The target is a metal-sulfur cluster assembly factor from Bacteroidota.

Target sequence: MEIAFNDPRYSDKAIVLTALHNVMDPELFVNIIDLGLVFNIEFKGERTIVITMTFSTRACPLSDSIKMGVRNVLSMAFPEYEVDIIVVWEPEWNFTMLTPEGRKLLGLDR

Starting minibinder sequence: SPLSEEDQERLGLMMLKQDGYTPFPDKEVEDLSEKEMRVLREALKKAGGVMNRFIEEFTRLYEEEILQ

Folding the sequences together gives this model.
Amino acid sequence: MEIAFNDPRYSDKAIVLTALHNVMDPELFVNIIDLGLVFNIEFKGERTIVITMTFSTRACPLSDSIKMGVRNVLSMAFPEYEVDIIVVWEPEWNFTMLTPEGRKLLGLDR
Amino acid sequence: SPLSEEDQERLGLMMLKQDGYTPFPDKEVEDLSEKEMRVLREALKKAGGVMNRFIEEFTRLYEEEILQ
Repeated sequence: MEIAFNDPRYSDKAIVLTALHNVMDPELFVNIIDLGLVFNIEFKGERTIVITMTFSTRACPLSDSIKMGVRNVLSMAFPEYEVDIIVVWEPEWNFTMLTPEGRKLLGLDR
Repeated sequence: SPLSEEDQERLGLMMLKQDGYTPFPDKEVEDLSEKEMRVLREALKKAGGVMNRFIEEFTRLYEEEILQ
């Protein structure tokens, strides 16, 4: 996921993106940005951050744990903001969504 | 650039374990039988990289060819 340089909220979105690197999948031990799970970061209204994200499969048993991690890291970075998490299933997650760093952290050699 | 076949096999096994559908929780790719590996590879091929499709195909093939 990339943030356009001319985005009026670039600095805030960069802080969110950095914070989300601290949200880990508890079984793979790879952060959700490098797993390619986060599709969009949006600031709405005065005090709402909207995270659009997916999971590797629809039946992922870790989804609640990961969502809690998202809320926790963003509440620390933006303590007066509400966090809305929108889970989407289109596009379906696939292995090309892994970042190069995500592939490296998983021990996948290209 | 796509993952190699070997990397796809490793990733596929990781995703099965994470999804809670793991018929061989203590096995790594190197520990799979020839039959198990053929099922894994066929499911990966049919899924085209989409993990929901991979889980569905693996489940079906595993029941047909391994569990009987």

All structures and changes in binding described here are computed by a model, and none has been measured in the lab.

## Round 1: V50N

The first swap, V50N, replaces a valine in a binder loop that rests against the target's E92. The variant comes out behind the starting design in the prediction and is dropped. N50 forms a hydrogen bond to E92, but the binder's N52 loses its own bond to that residue, and the backbone bond between binder M51 and target W93 disappears. The new polar contact may come at the cost of how its neighbours sit.

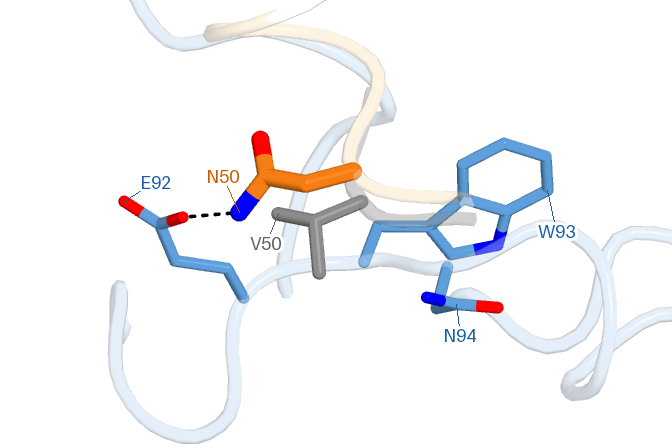
V50N beside target E92, W93 and N94, with the old side chain in gray, the new one in orange and target residues in blue. In every panel, a dashed line is a polar contact in that particular model; the description keeps to bonds found in a majority of the models.

## Round 2: N52D

In the binder's third helix, N52 touches target T57 and hydrogen bonds to E92 and the backbone of R58. N52D scores about level with the start, so the asparagine stays. Aspartate keeps the R58 bond and lies against T57 and R58, but puts a negative charge near E92 where there was a hydrogen bond. That bond appears to matter little.

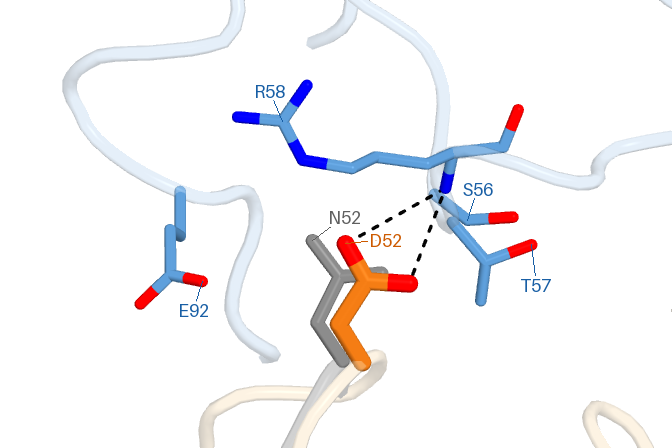
N52D with target T57, R58 and E92.

## Round 3: D19Q

D19Q lengthens and neutralizes a side chain in the binder's first helix that hydrogen bonds to target T57 and touches A59. The prediction is essentially unchanged, and the swap is not kept. Glutamine still bonds to T57 but leaves A59, which suggests that a negative charge is unnecessary here.

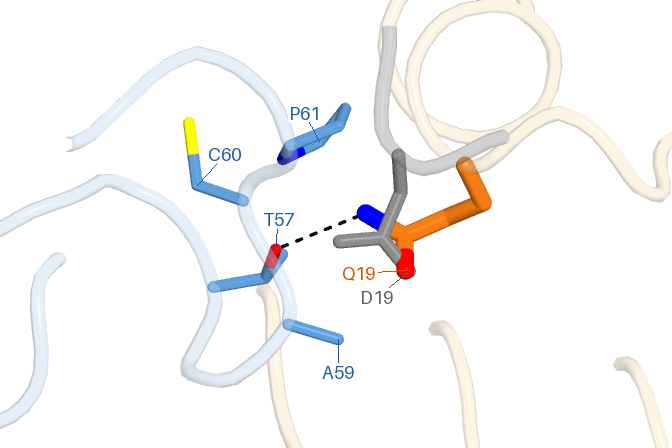
D19Q near target T57, A59 and P61.

## Round 4: N52Y

N52Y puts an aromatic ring where the binder's asparagine meets target T57, R58 and E92. By the model, this variant is far less likely to bind than the start. It cannot be placed reliably on the target, so its contacts are unknown. Tyrosine may simply be too bulky for the space.

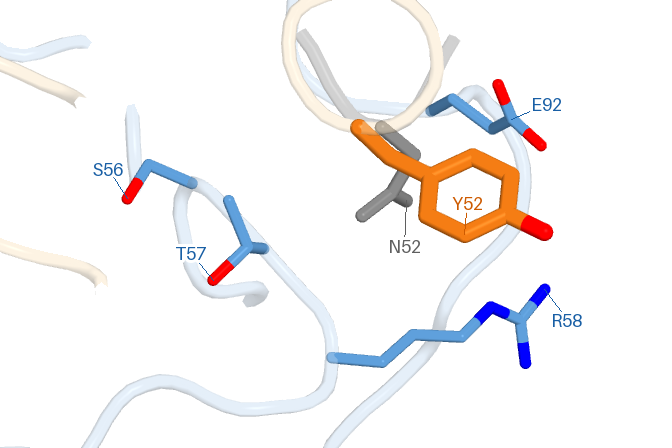
N52Y and target S56, T57, R58 and E92.

## Round 5: M51W

The binder's M51, in the third helix, leans on target W93, and their backbones share a hydrogen bond. With M51W, the design scores far below the start. Again the model finds no dependable arrangement for the complex. A plausible reading is that a broad, rigid indole cannot fit where flexible methionine does.

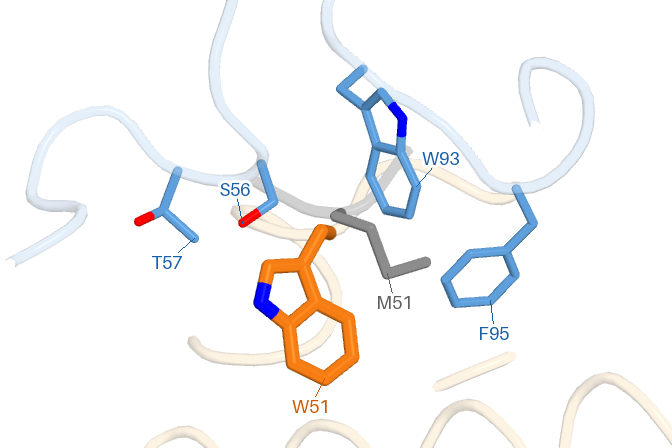
M51W among target S56, T57, W93 and F95.

## Round 6: G49H

G49H adds a side chain to a binder loop glycine whose backbone hydrogen bonds to that of target F95. It falls behind in the prediction, leaving the starting sequence as the best design so far. The variant's position on the target is uncertain. Glycine allows close approach and unusual backbone angles, and this loop may need one or both.

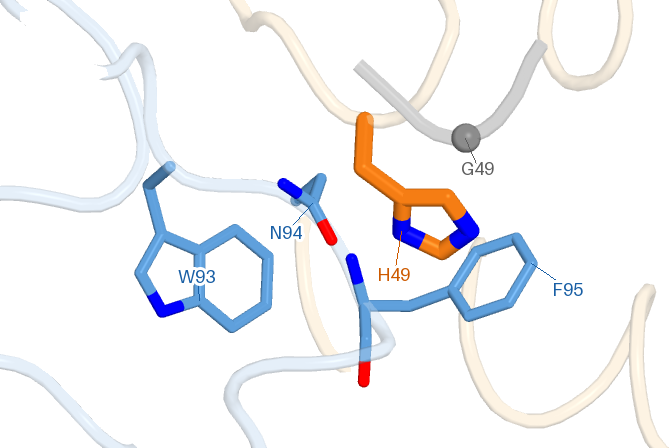
G49H, overlaid on the earlier design's pose, with target W93, N94 and F95.

## Round 7: Q18R

In the binder's first helix, Q18 hydrogen bonds to target D25 and S56 and touches L28. Q18R comes out far ahead in the prediction and becomes the best design so far.

Arginine keeps the S56 bond, forms a salt bridge with D25 and lies along target E27, L28 and L62. Nearby, binder M15 gains contact with target W93. The likely advantage is that arginine suits both sides of this patch's chemistry: its positive tip complements an acidic loop, while its long stem can cover the leucines.

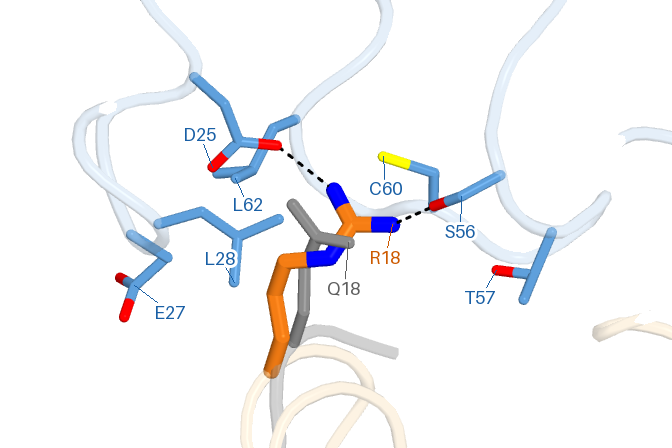
Q18R with target D25, E27, L28, S56 and L62.

## Round 8: N52S

With R18 in place, N52S shortens the binder residue that contacts target T57, R58 and E92. The model finds it about as likely to bind as the best design so far, and N52 remains. Serine touches T57 and bonds to E92 but no longer bonds to the R58 backbone. That link, too, seems dispensable.

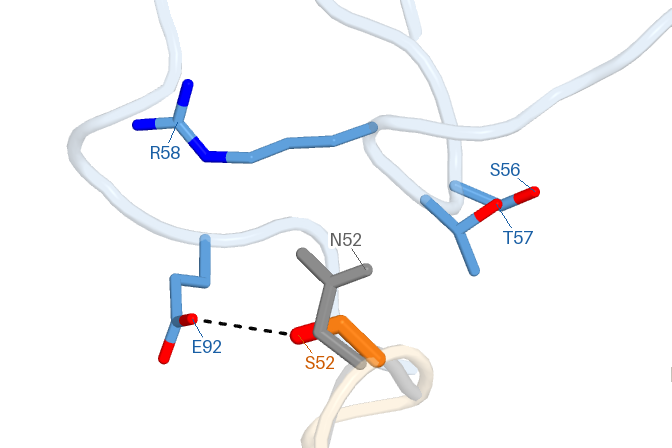
N52S beside target T57, R58 and E92.

## Round 9: L3S

Near the binder's N terminus, loop residue L3 nestles against target F95, R103 and L108. L3S scores far below the best design so far. Serine only grazes R103, and a new salt bridge from binder D7 to that arginine does not make up the difference. The leucine probably serves as a hydrophobic anchor, covering surface that a small polar group leaves bare.

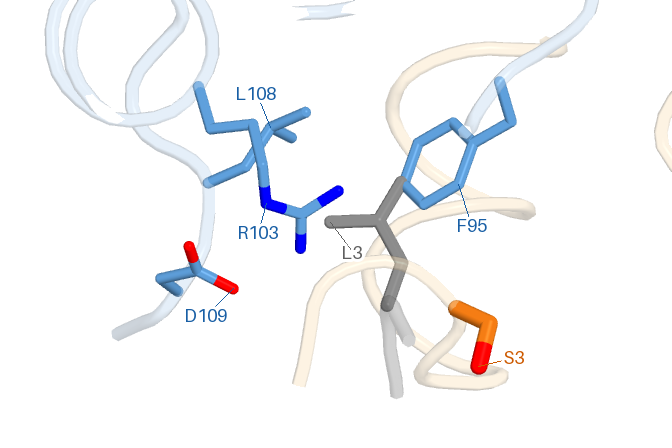
L3S with target F95, R103 and L108.

## Round 10: M51I

M51I trades the binder methionine lying against target W93 for a branched residue of similar size. The result is less likely to bind, by the model, and is set aside. Isoleucine still touches W93, but the backbone bond is gone, as are the contacts of binder M15 with W93 and binder N52 with target E92. Taken with M51W, this suggests that the site needs a slim, flexible shape as well as hydrophobicity.

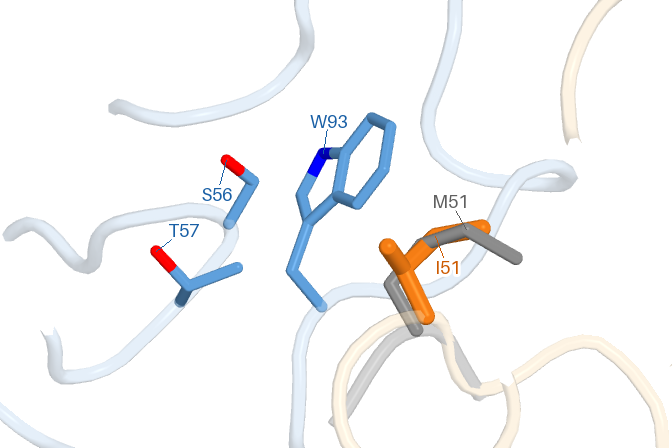
M51I next to target S56, T57 and W93.

## Round 11: D7A

D7, in the binder's first helix, touches target L108 and hydrogen bonds to the backbone of D109, although the two acidic side chains sit close together. D7A comes out behind in the prediction, so D7 stays. Alanine keeps the L108 contact and removes the repulsion, but loses the hydrogen bond. The backbone bond from binder M51 to target W93 also goes. These losses apparently outweigh any electrostatic relief.

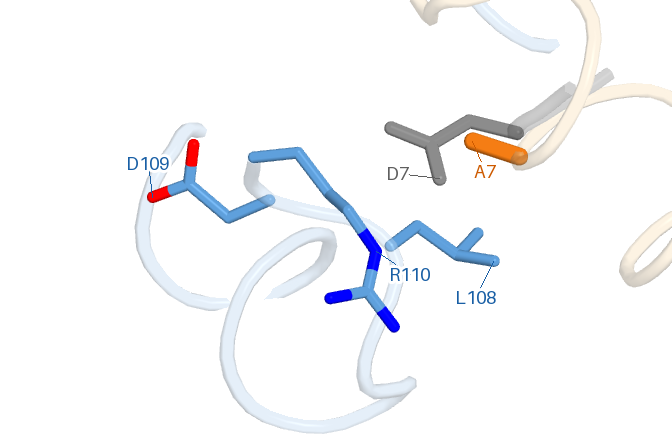
D7A near target L108, D109 and R110.

## Round 12: M15F

M15F places a ring in the binder's first helix, where methionine touches target L28, S56 and W93. It scores above the best design so far and is carried forward alongside Q18R. Phenylalanine has the same partners, while target T57 gains packing from binder M51 and loses it from binder D19. The contacts alone do not explain the gain, though a rigid ring may fill the space between L28 and W93 more fully.

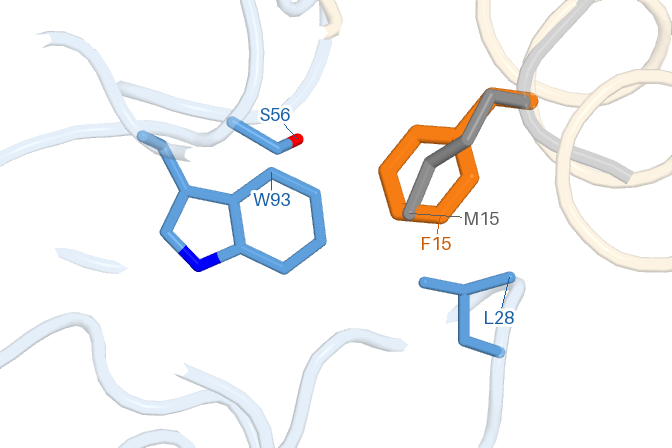
M15F among target L28, S56 and W93.

## Round 13: N52Q

N52Q adds a methylene group to the binder side chain that touches target T57 and bonds to R58 and E92. The model rates it more likely to bind, making Q18R+M15F+N52Q the best design so far. Glutamine holds on to T57 and the R58 backbone but gives up the E92 bond. No new contact accounts for the improvement. Perhaps the longer, flexible amide reaches R58 more comfortably, without the bulk of tyrosine.

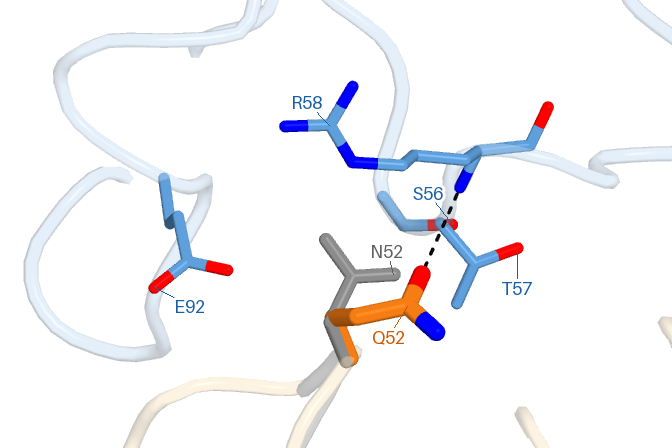
N52Q with target T57, R58 and E92.

## Round 14: V50N

V50N is now made in the updated binder, where the loop valine still rests on target E92. It scores below the best design so far and is discarded. Asparagine bonds to E92, and the backbones of binder G48 and G49 gain bonds to target N94. Nothing is lost this time, so the disrupted neighbours of round 1 cannot be the whole explanation. Polar groups must shed water to pair up, and these bonds may not repay that cost.

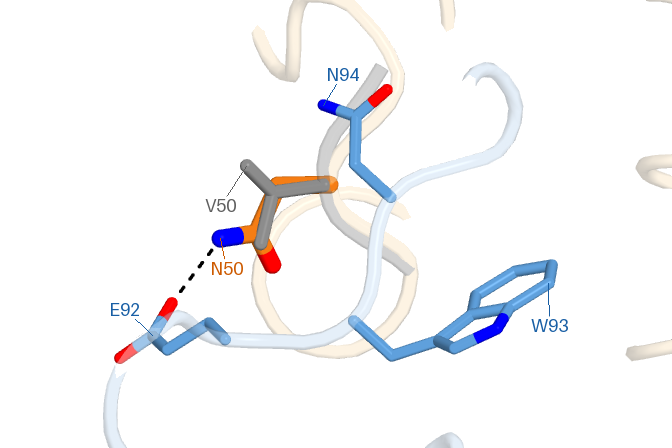
V50N in the updated binder, beside target E92, W93 and N94.

## Round 15: M14K

The binder's M14, in the first helix, lies against target L106. M14K comes out behind in the prediction, and methionine is retained. Lysine still reaches L106 but gains no salt bridge, so the likely penalty is an unpaired charge beside a hydrophobic surface.

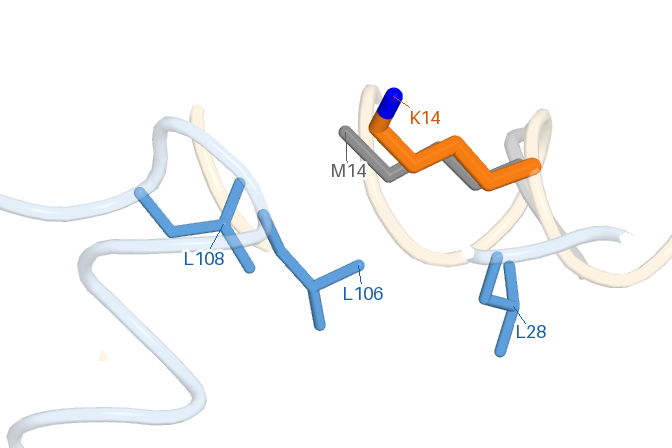
M14K with target L28, L106 and L108.

## Round 16: R18M

R18M neutralizes the binder residue that pairs with target D25, bonds to S56 and touches E27, L28 and L62. By the model, binding becomes far less likely, so R18 stays. Methionine retains only E27 and L28. Other first-helix contacts also vanish: binder L11 with target L98, binder M14 with target L106, and binder D19's bond to target T57. Arginine's charged tip therefore seems to help seat the whole helix.

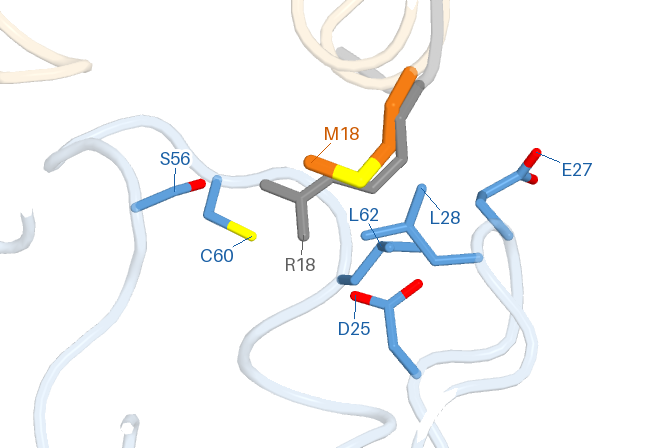
R18M among target D25, E27, L28, S56 and L62.

## What the predictions favor

The best design overall is M15F+Q18R+N52Q, which comes out far ahead of the start and has a confidently predicted interface.

Final sequence: SPLSEEDQERLGLMFLKRDGYTPFPDKEVEDLSEKEMRVLREALKKAGGVMQRFIEEFTRLYEEEILQ

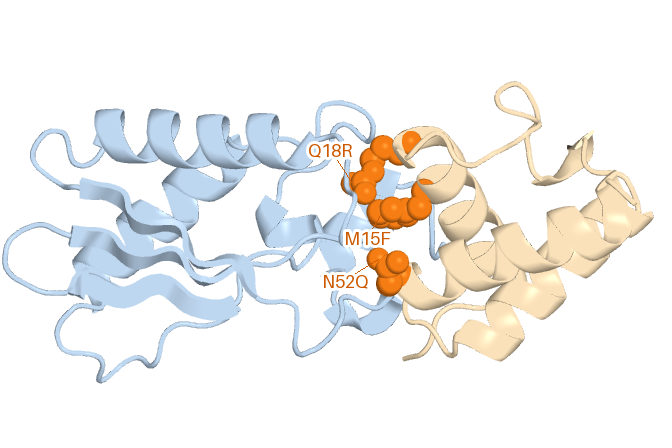
The whole final complex, with the target in pale blue, the binder in pale orange and the side chains changed by M15F+Q18R+N52Q as orange spheres.

Along the binder's first helix, the predictions favor arginine at 18 to meet target D25 and S56, phenylalanine at 15 against target L28 and W93, and a nonpolar residue at 14 beside target L106. Position 3 needs a hydrophobic side chain such as leucine for target F95 and L108. Aspartate is preferred to alanine at 7, while either aspartate or glutamine serves at 19.

Facing the target's E92 to F95 stretch, the model prefers glycine at binder position 49, valine at 50 and methionine at 51, with the backbone bonds to target W93 and F95 intact. Position 52 accepts several small or flexible polar residues, and glutamine does best among those tried. The things to avoid are rings at 49, 51 or 52, branching at 51, and polar replacements for the nonpolar residues at 3, 14 and 50, even when they add a hydrogen bond.